Designing a minibinder against a GNAT family N-acetyltransferase

How can a small helical protein grip a surface that is part helix, part loop? On this GNAT family N-acetyltransferase from Acidimicrobiia, aromatic and aliphatic side chains lie beside a proline-rich stretch and charged residues. A binder must cover the greasy parts without stranding polar groups away from water.

Target: MTEGPPGTPDAELLTAALRTTHTWFEQHSGWAPPDPATLADWAAEDACRAPDECWVTRRGVCPHGLASWQVVLDSLAVEDAARGAGLGPAAPRVGR

Starting binder: SEKKRRIKELLKAIKETIDEYVKENGKEDENIKFIRALAKRIERHVENGDDEEKISFAVKILMLFVRFHIDDEDLYNELREYLIEIRDILEQN

Predicted structure:
């Protein structure tokens, strides 16, 4: 389930951050995504790292313009992959 | 298309590799679940004809995830081989 980031940049800012992050990935090496357990530990405190290792809110953007790893990984899961298969579509899409 | 068909075959090989690993090791941890979920998502993007740049990025992320978080050397090498081939196919014109 994904809503716009609470108390954080709106969708246009996140899209721009993703674009900047993609460019950053092309210009830097040695980066790797965190594993799911690490993401979950950070998320319990509404926190995450950006790829340049800045600390941000879970769905935030760092001072260098990079999206958090949570935003990056969510962008790969356009509809449902971010929370594992089957989570949302079997639920009350109708009622929300 | 032939490109789409080959990528789907490689994604199926990834799934079968994961299935065999889980069978031999008796459980599926969170890292394995993530790999399976992202590979399945990549397959759906390929089937839908989605933007190849997004597909290529997802493959790159999965390659790095496998390299960084998979400790079993045989699993790592086998998954890496399939993912590299997918990447190479996506970069062909």
């Amino acid at each position: 389930m994904t809503e716009g980031p609470p108390g954080t940049p709106d969708a246009e800012l996140l899209t721009a951050a993703l674009r900047t992050t993609h460019t950053w990935f092309e210009q830097h090496s040695g980066w790797a995504p965190p594993d799911p357990a690490t993401l979950a530990d950070w998320a319990a405190e509404d926190a995450c790292r950006a790829p340049d290792e800045c600390w941000v809110t879970r769905r935030g953007v760092c001072p260098h313009g990079l999206a958090s790893w949570q935003v990056v990984l969510d962008s790969l899961a356009v509809e449902d992959a971010a929370r594992g298969a089957g989570l949302g579509p079997a639920a009350p899409r109708v009622g929300r | 298309s032939e490109k789409k068909r080959r990528i789907k075959e490689l994604l199926k090989a990834i799934k079968e590799t994961i299935d065999e690993y889980v069978k031999e090791n008796g459980k599926e941890d969170e890292n394995i679940k993530f790999i399976r979920a992202l590979a399945k998502r990549i397959e759906r993007h390929v089937e839908n004809g989605d933007d190849e740049e997004k597909i290529s990025f997802a493959v790159k992320i999965l390659m790095l995830f496998v390299r960084f978080h998979i400790d079993d050397e045989d699993l790592y090498n086998e998954l890496r081989e399939y993912l590299i081939e997918i990447r190479d196919i996506l970069e062909q014109n």

Every structure and outcome here comes from computation, not from an experiment. Each variant is made from, and compared with, the best design so far, the incumbent. Mutations are always in the binder, and target residues are identified as such.

1. What does N31Y do in helix 2? Predicted binding is reduced. N31 only grazes the target's D35 and P36, and the tyrosine variant has no reliable pose, so we cannot say where the ring goes.

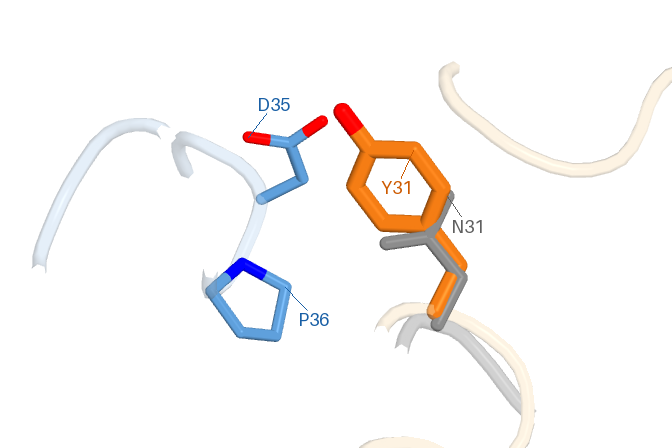
N31Y is overlaid on the earlier pose near target D35 and P36, with the old side chain gray, the new one orange and target residues blue. In every panel, a dashed line is a polar contact in that particular model; the discussion ignores those that don't recur across predictions.

2. How about E30Y+F34A+R41P, all in helix 2? This reduces predicted binding and leaves the placement uncertain. E30 and F34 skim the target's P36, while R41 lies against its A77 and pairs with its D80. Proline forfeits that charge and may disturb the helix, but the three effects cannot be separated.

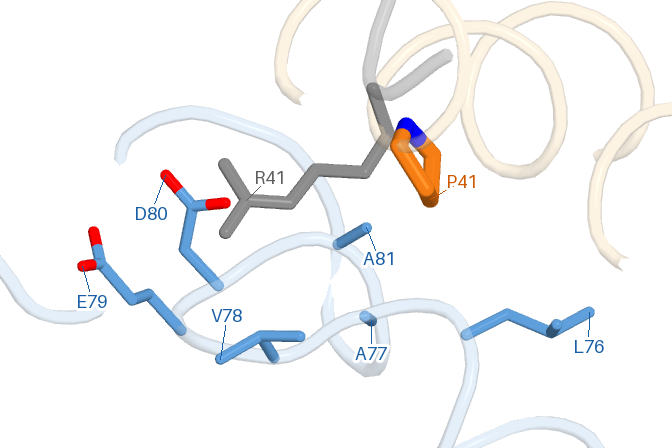
R41P is overlaid on the earlier pose beside target residues L76 through A81.

3. And E30S+A58L+F65M? Predicted binding is again reduced, with no trustworthy pose. In helix 3, A58 brushes the target's L76 and F65 covers its P33, D35 and P36. Losing a ring that suits prolines could matter, as could either other mutation.

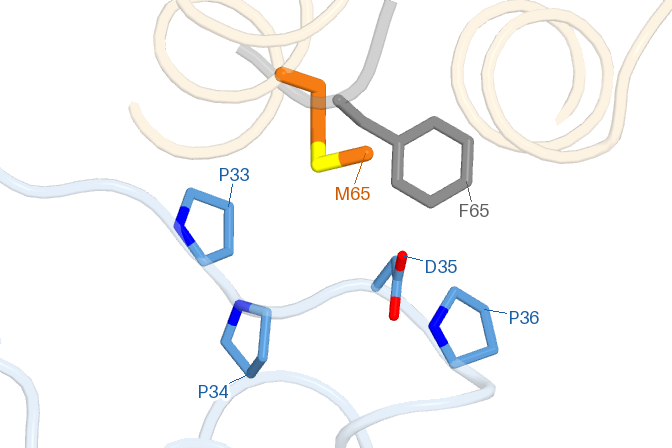
F65M is shown with target P33, P34, D35 and P36.

4. What if E30K reverses a charge? The result is reduced predicted binding. The glutamate's marginal contact with target P36 does not explain this, and the variant cannot be placed reliably.

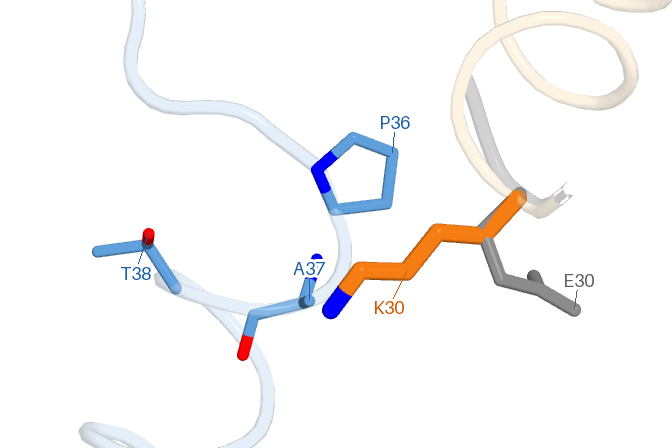
E30K is overlaid on the earlier pose near target P36, A37 and T38.

5. How does F68I fare in helix 3? It reduces predicted binding. F68 rests on the target's A32. Branched isoleucine has less reach and may suit a helix less, though the uncertain pose leaves that a guess.

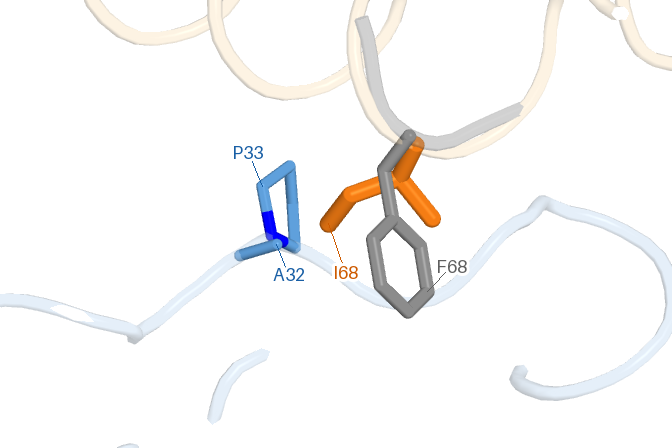
F68I is overlaid on the earlier pose by target A32 and P33.

6. What happens with L38W in helix 2? Predicted binding is reduced. L38 meets the target's L76, leucine against leucine. An indole may be too bulky there, but no dependable pose confirms it.

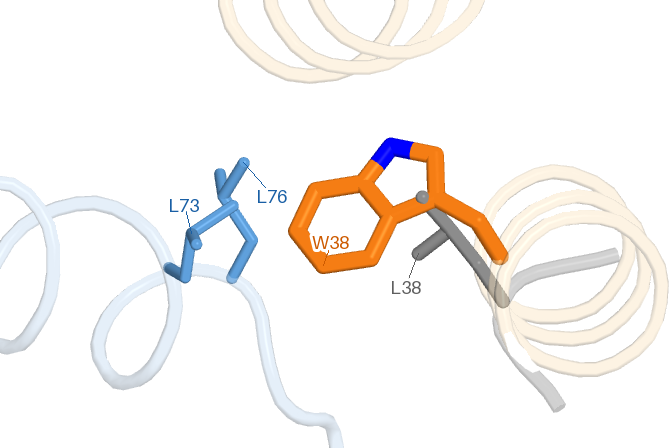
L38W appears with target L73 and L76.

7. What about adding a hydroxyl with F68Y? That too reduces predicted binding. The phenylalanine's contact with target A32 gives way to an unresolved placement, so keeping an aromatic ring is evidently not enough.

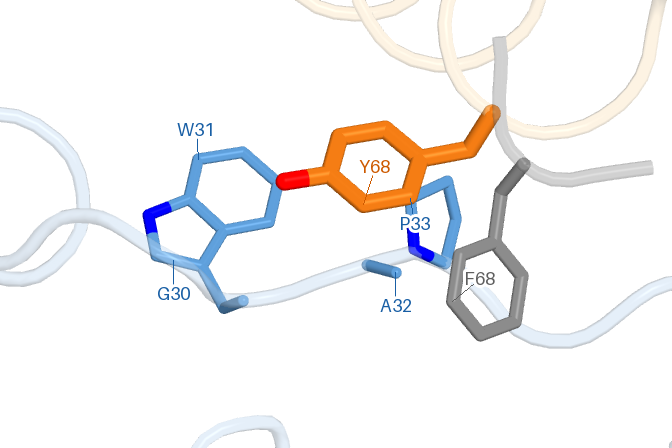
F68Y is shown beside target G30, W31, A32 and P33.

8. And the same substitution in helix 2, F34Y? Predicted binding is reduced, and the pose is doubtful. F34 lightly touches the target's P36 and L73, nonpolar side chains that offer a hydroxyl no partner, which may be the cost.

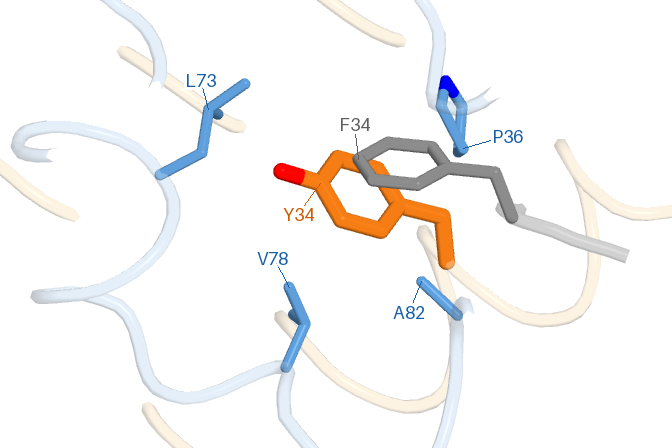
F34Y is shown among target P36, L73, V78 and A82.

9. What follows from A58Y? Reduced predicted binding, without a credible pose. A58 just reaches the target's L76. Both larger residues tried here belong to losing variants, suggesting limited room. The starting design remains the incumbent.

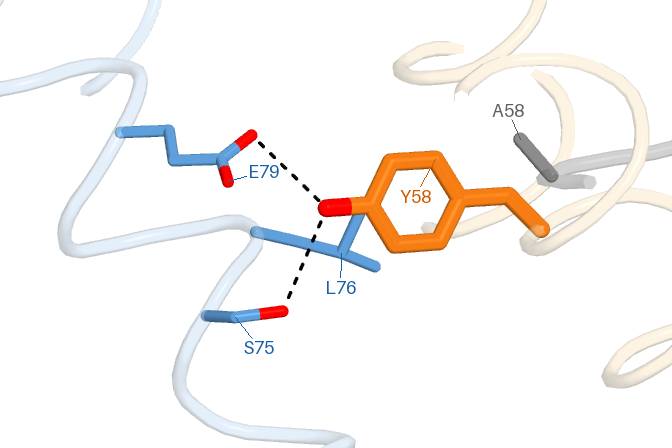
A58Y appears near target S75, L76 and E79.

10. What does L64G+F65Y+H69Y do to helix 3? Predicted binding is improved. G64 gives up most of leucine's contact with the target's W31. Y65 trades the target's D35 and P36 for P34 and L73, keeps P33, and hydrogen-bonds to the P34 backbone. Y69 retains histidine's bonds to the target's P33 and D35 backbone while adding packing on P33, which the binder's F68 now also reaches. Tyrosine plausibly suits this loop by offering a flat face to prolines and a hydroxyl to the backbone. No single mutation can be credited, and all three carry forward.

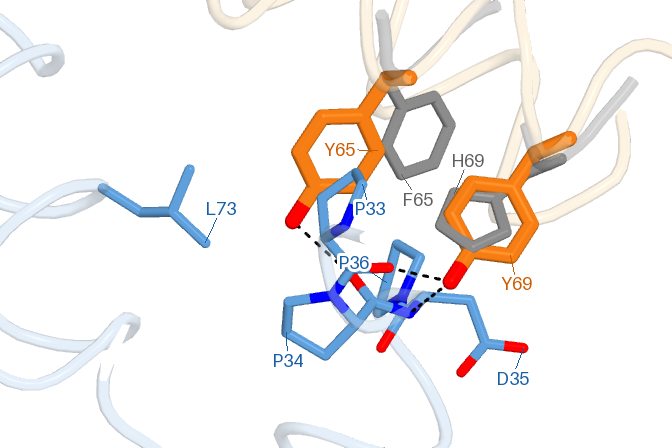
F65Y and H69Y are shown with target P33, P34, D35, P36 and L73.

11. What of D50S, in the loop after helix 2? It improves predicted binding and joins the incumbent. Neither residue holds a steady target contact at this stage, so contacts give no explanation. Removing a negative charge may help against an acidic target.

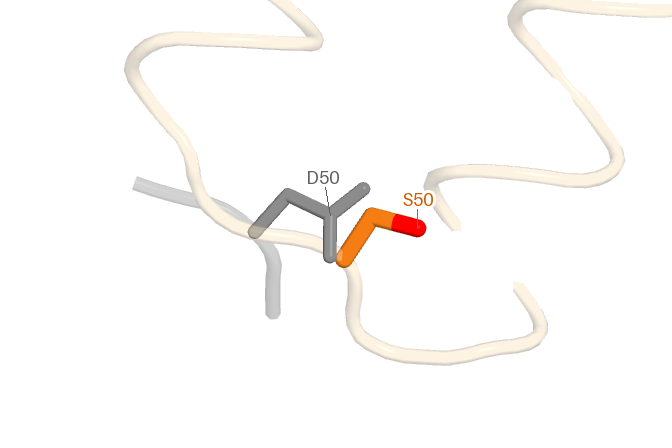
D50S is shown with no target residue close enough to draw.

12. How does R41L fare? Predicted binding is greatly improved, and the leucine stays. In the incumbent, R41 touches the target's A77 but no longer pairs with D80. L41 covers both L76 and A77 of the target, probably a better match for this nonpolar patch. The pose also shifts: the binder's H45 loses its packing on target V78, while the binder's K54 gains a hydrogen bond to the V78 backbone.

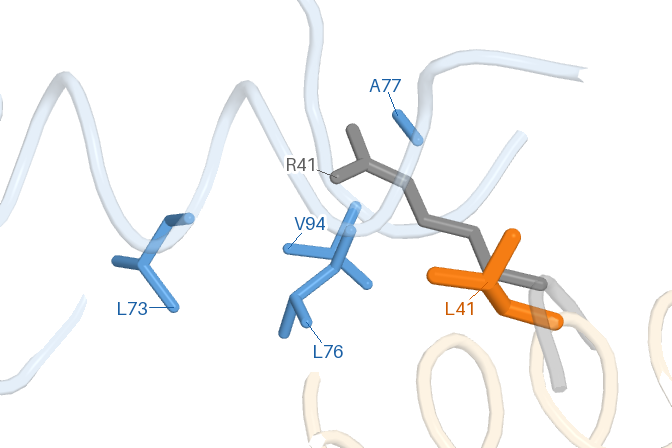
R41L is shown with target L73, L76, A77 and V94.

13. And K60M in helix 3? Predicted binding is sharply reduced. Both side chains lie against the target's F25 and W31, so packing does not explain the loss. Lysine's charge may matter, perhaps through attraction to those rings or the target's nearby E26.

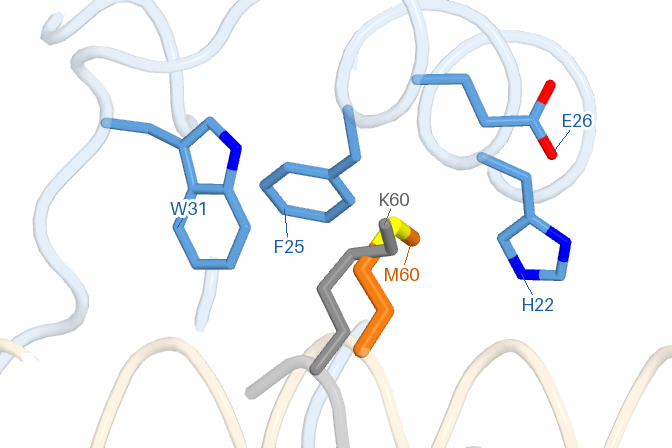
K60M appears with target H22, F25, E26 and W31.

14. What comes of L10N+R36K+F68T? Improved predicted binding, so all three are kept. Positions 10, in helix 1, and 36, in helix 2, have no lasting target contact before or after. F68 spans the target's W31, A32 and P33, whereas T68 touches only P33, and the binder's R67 gains a hydrogen bond to the W31 backbone. Threonine may make room for that bond, but its effect is not isolated, and the background differs from the one in which isoleucine and tyrosine lost.

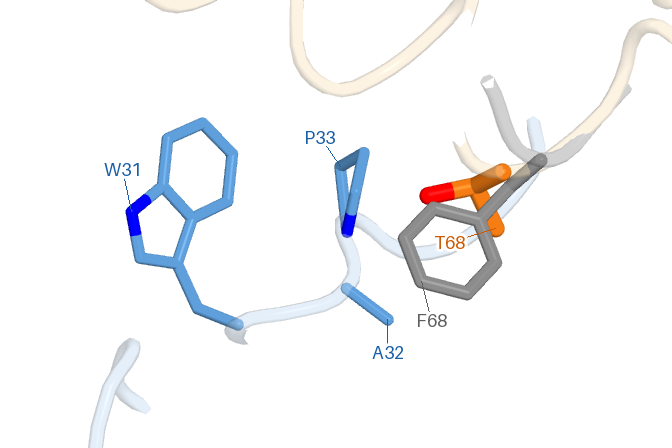
F68T is shown beside target W31, A32 and P33.

15. What about R44Q in helix 2? Predicted binding is essentially unchanged. Neither side chain steadily engages the target, consistent with a position that tolerates either polar residue. The incumbent keeps R44.

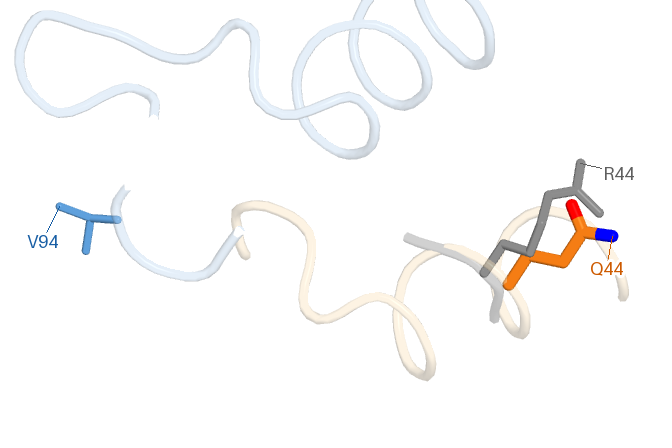
R44Q is shown near target V94.

16. How does K54M+I61V+Y76R turn out? It greatly reduces predicted binding. In helix 3, K54 bonds to the target's V78 backbone and forms a salt bridge with its D80; methionine can do neither and only skims its S75 and L76. I61 reaches the target's F25, W69 and L76, but the shorter valine keeps just L76, which the binder's A58 now also contacts. Binder position 76, in helix 4, makes no steady contact either way. Both interface losses are plausible causes.

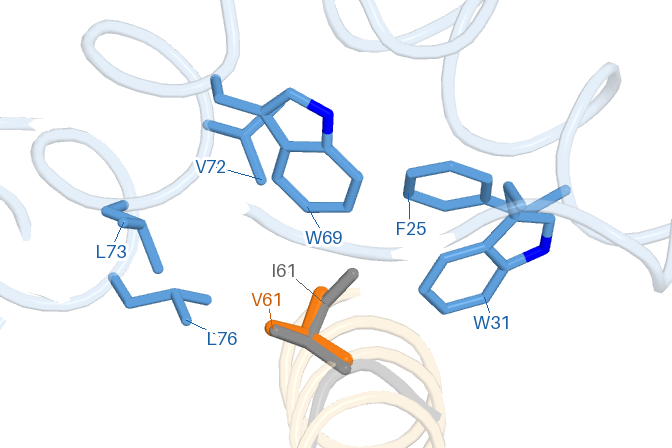
I61V is shown among target F25, W31, W69, V72, L73 and L76.

17. What does S50R+K54Y+Y69H bring? Predicted binding is greatly reduced. S50, by now hydrogen-bonded to the target's R83, becomes an arginine paired with its E79. Y54 exchanges lysine's links to target V78 and D80 for a bond to the S75 backbone and packing on L76. H69 keeps the backbone bonds but loses packing on the target's P33 and P34, while the binder's I61 gains target W31. The new contacts apparently do not compensate. Both variants lacking K54 fare poorly, though neither isolates it.

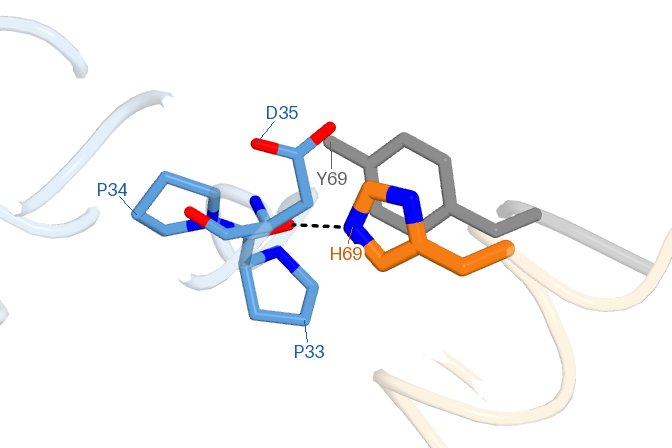
Y69H is shown with target P33, P34 and D35.

The best design is variant 14, carrying L10N+R36K+R41L+D50S+L64G+F65Y+F68T+H69Y. Its predicted binding is greatly improved over the start, and its interface is modelled with confidence.

Final binder: SEKKRRIKENLKAIKETIDEYVKENGKEDENIKFIKALAKLIERHVENGSDEEKISFAVKILMGYVRTYIDDEDLYNELREYLIEIRDILEQN

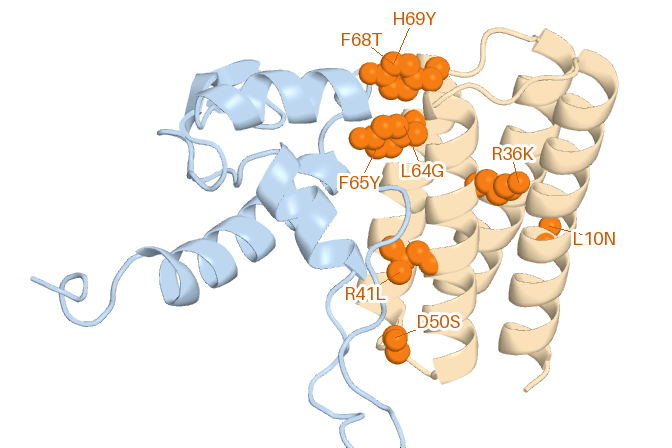
The final complex shows the target in pale blue, the binder in pale orange and the side chains that differ from the start as orange spheres.

So what does this target want? The predictions favor a nonpolar centre, with binder L41 on the target's L76 and A77, and binder F57 and I61 on the patch around its F25 and L76. Along the target's P33 to D35 loop, they favor tyrosines at binder positions 65 and 69, combining ring packing with backbone hydrogen bonds, beside T68 and R67.

At the edges they favor particular polar side chains: lysine at 60 against target F25, lysine at 54 for target V78 and D80, and serine at 50 near target R83. They disfavor methionine at 60, tyrosine at 31 or 34, lysine at 30 and extra bulk at 38 or 58, although all but the first were tested only on the starting design. Replacing K54 or shortening I61 also looks risky, on the evidence of combined mutations.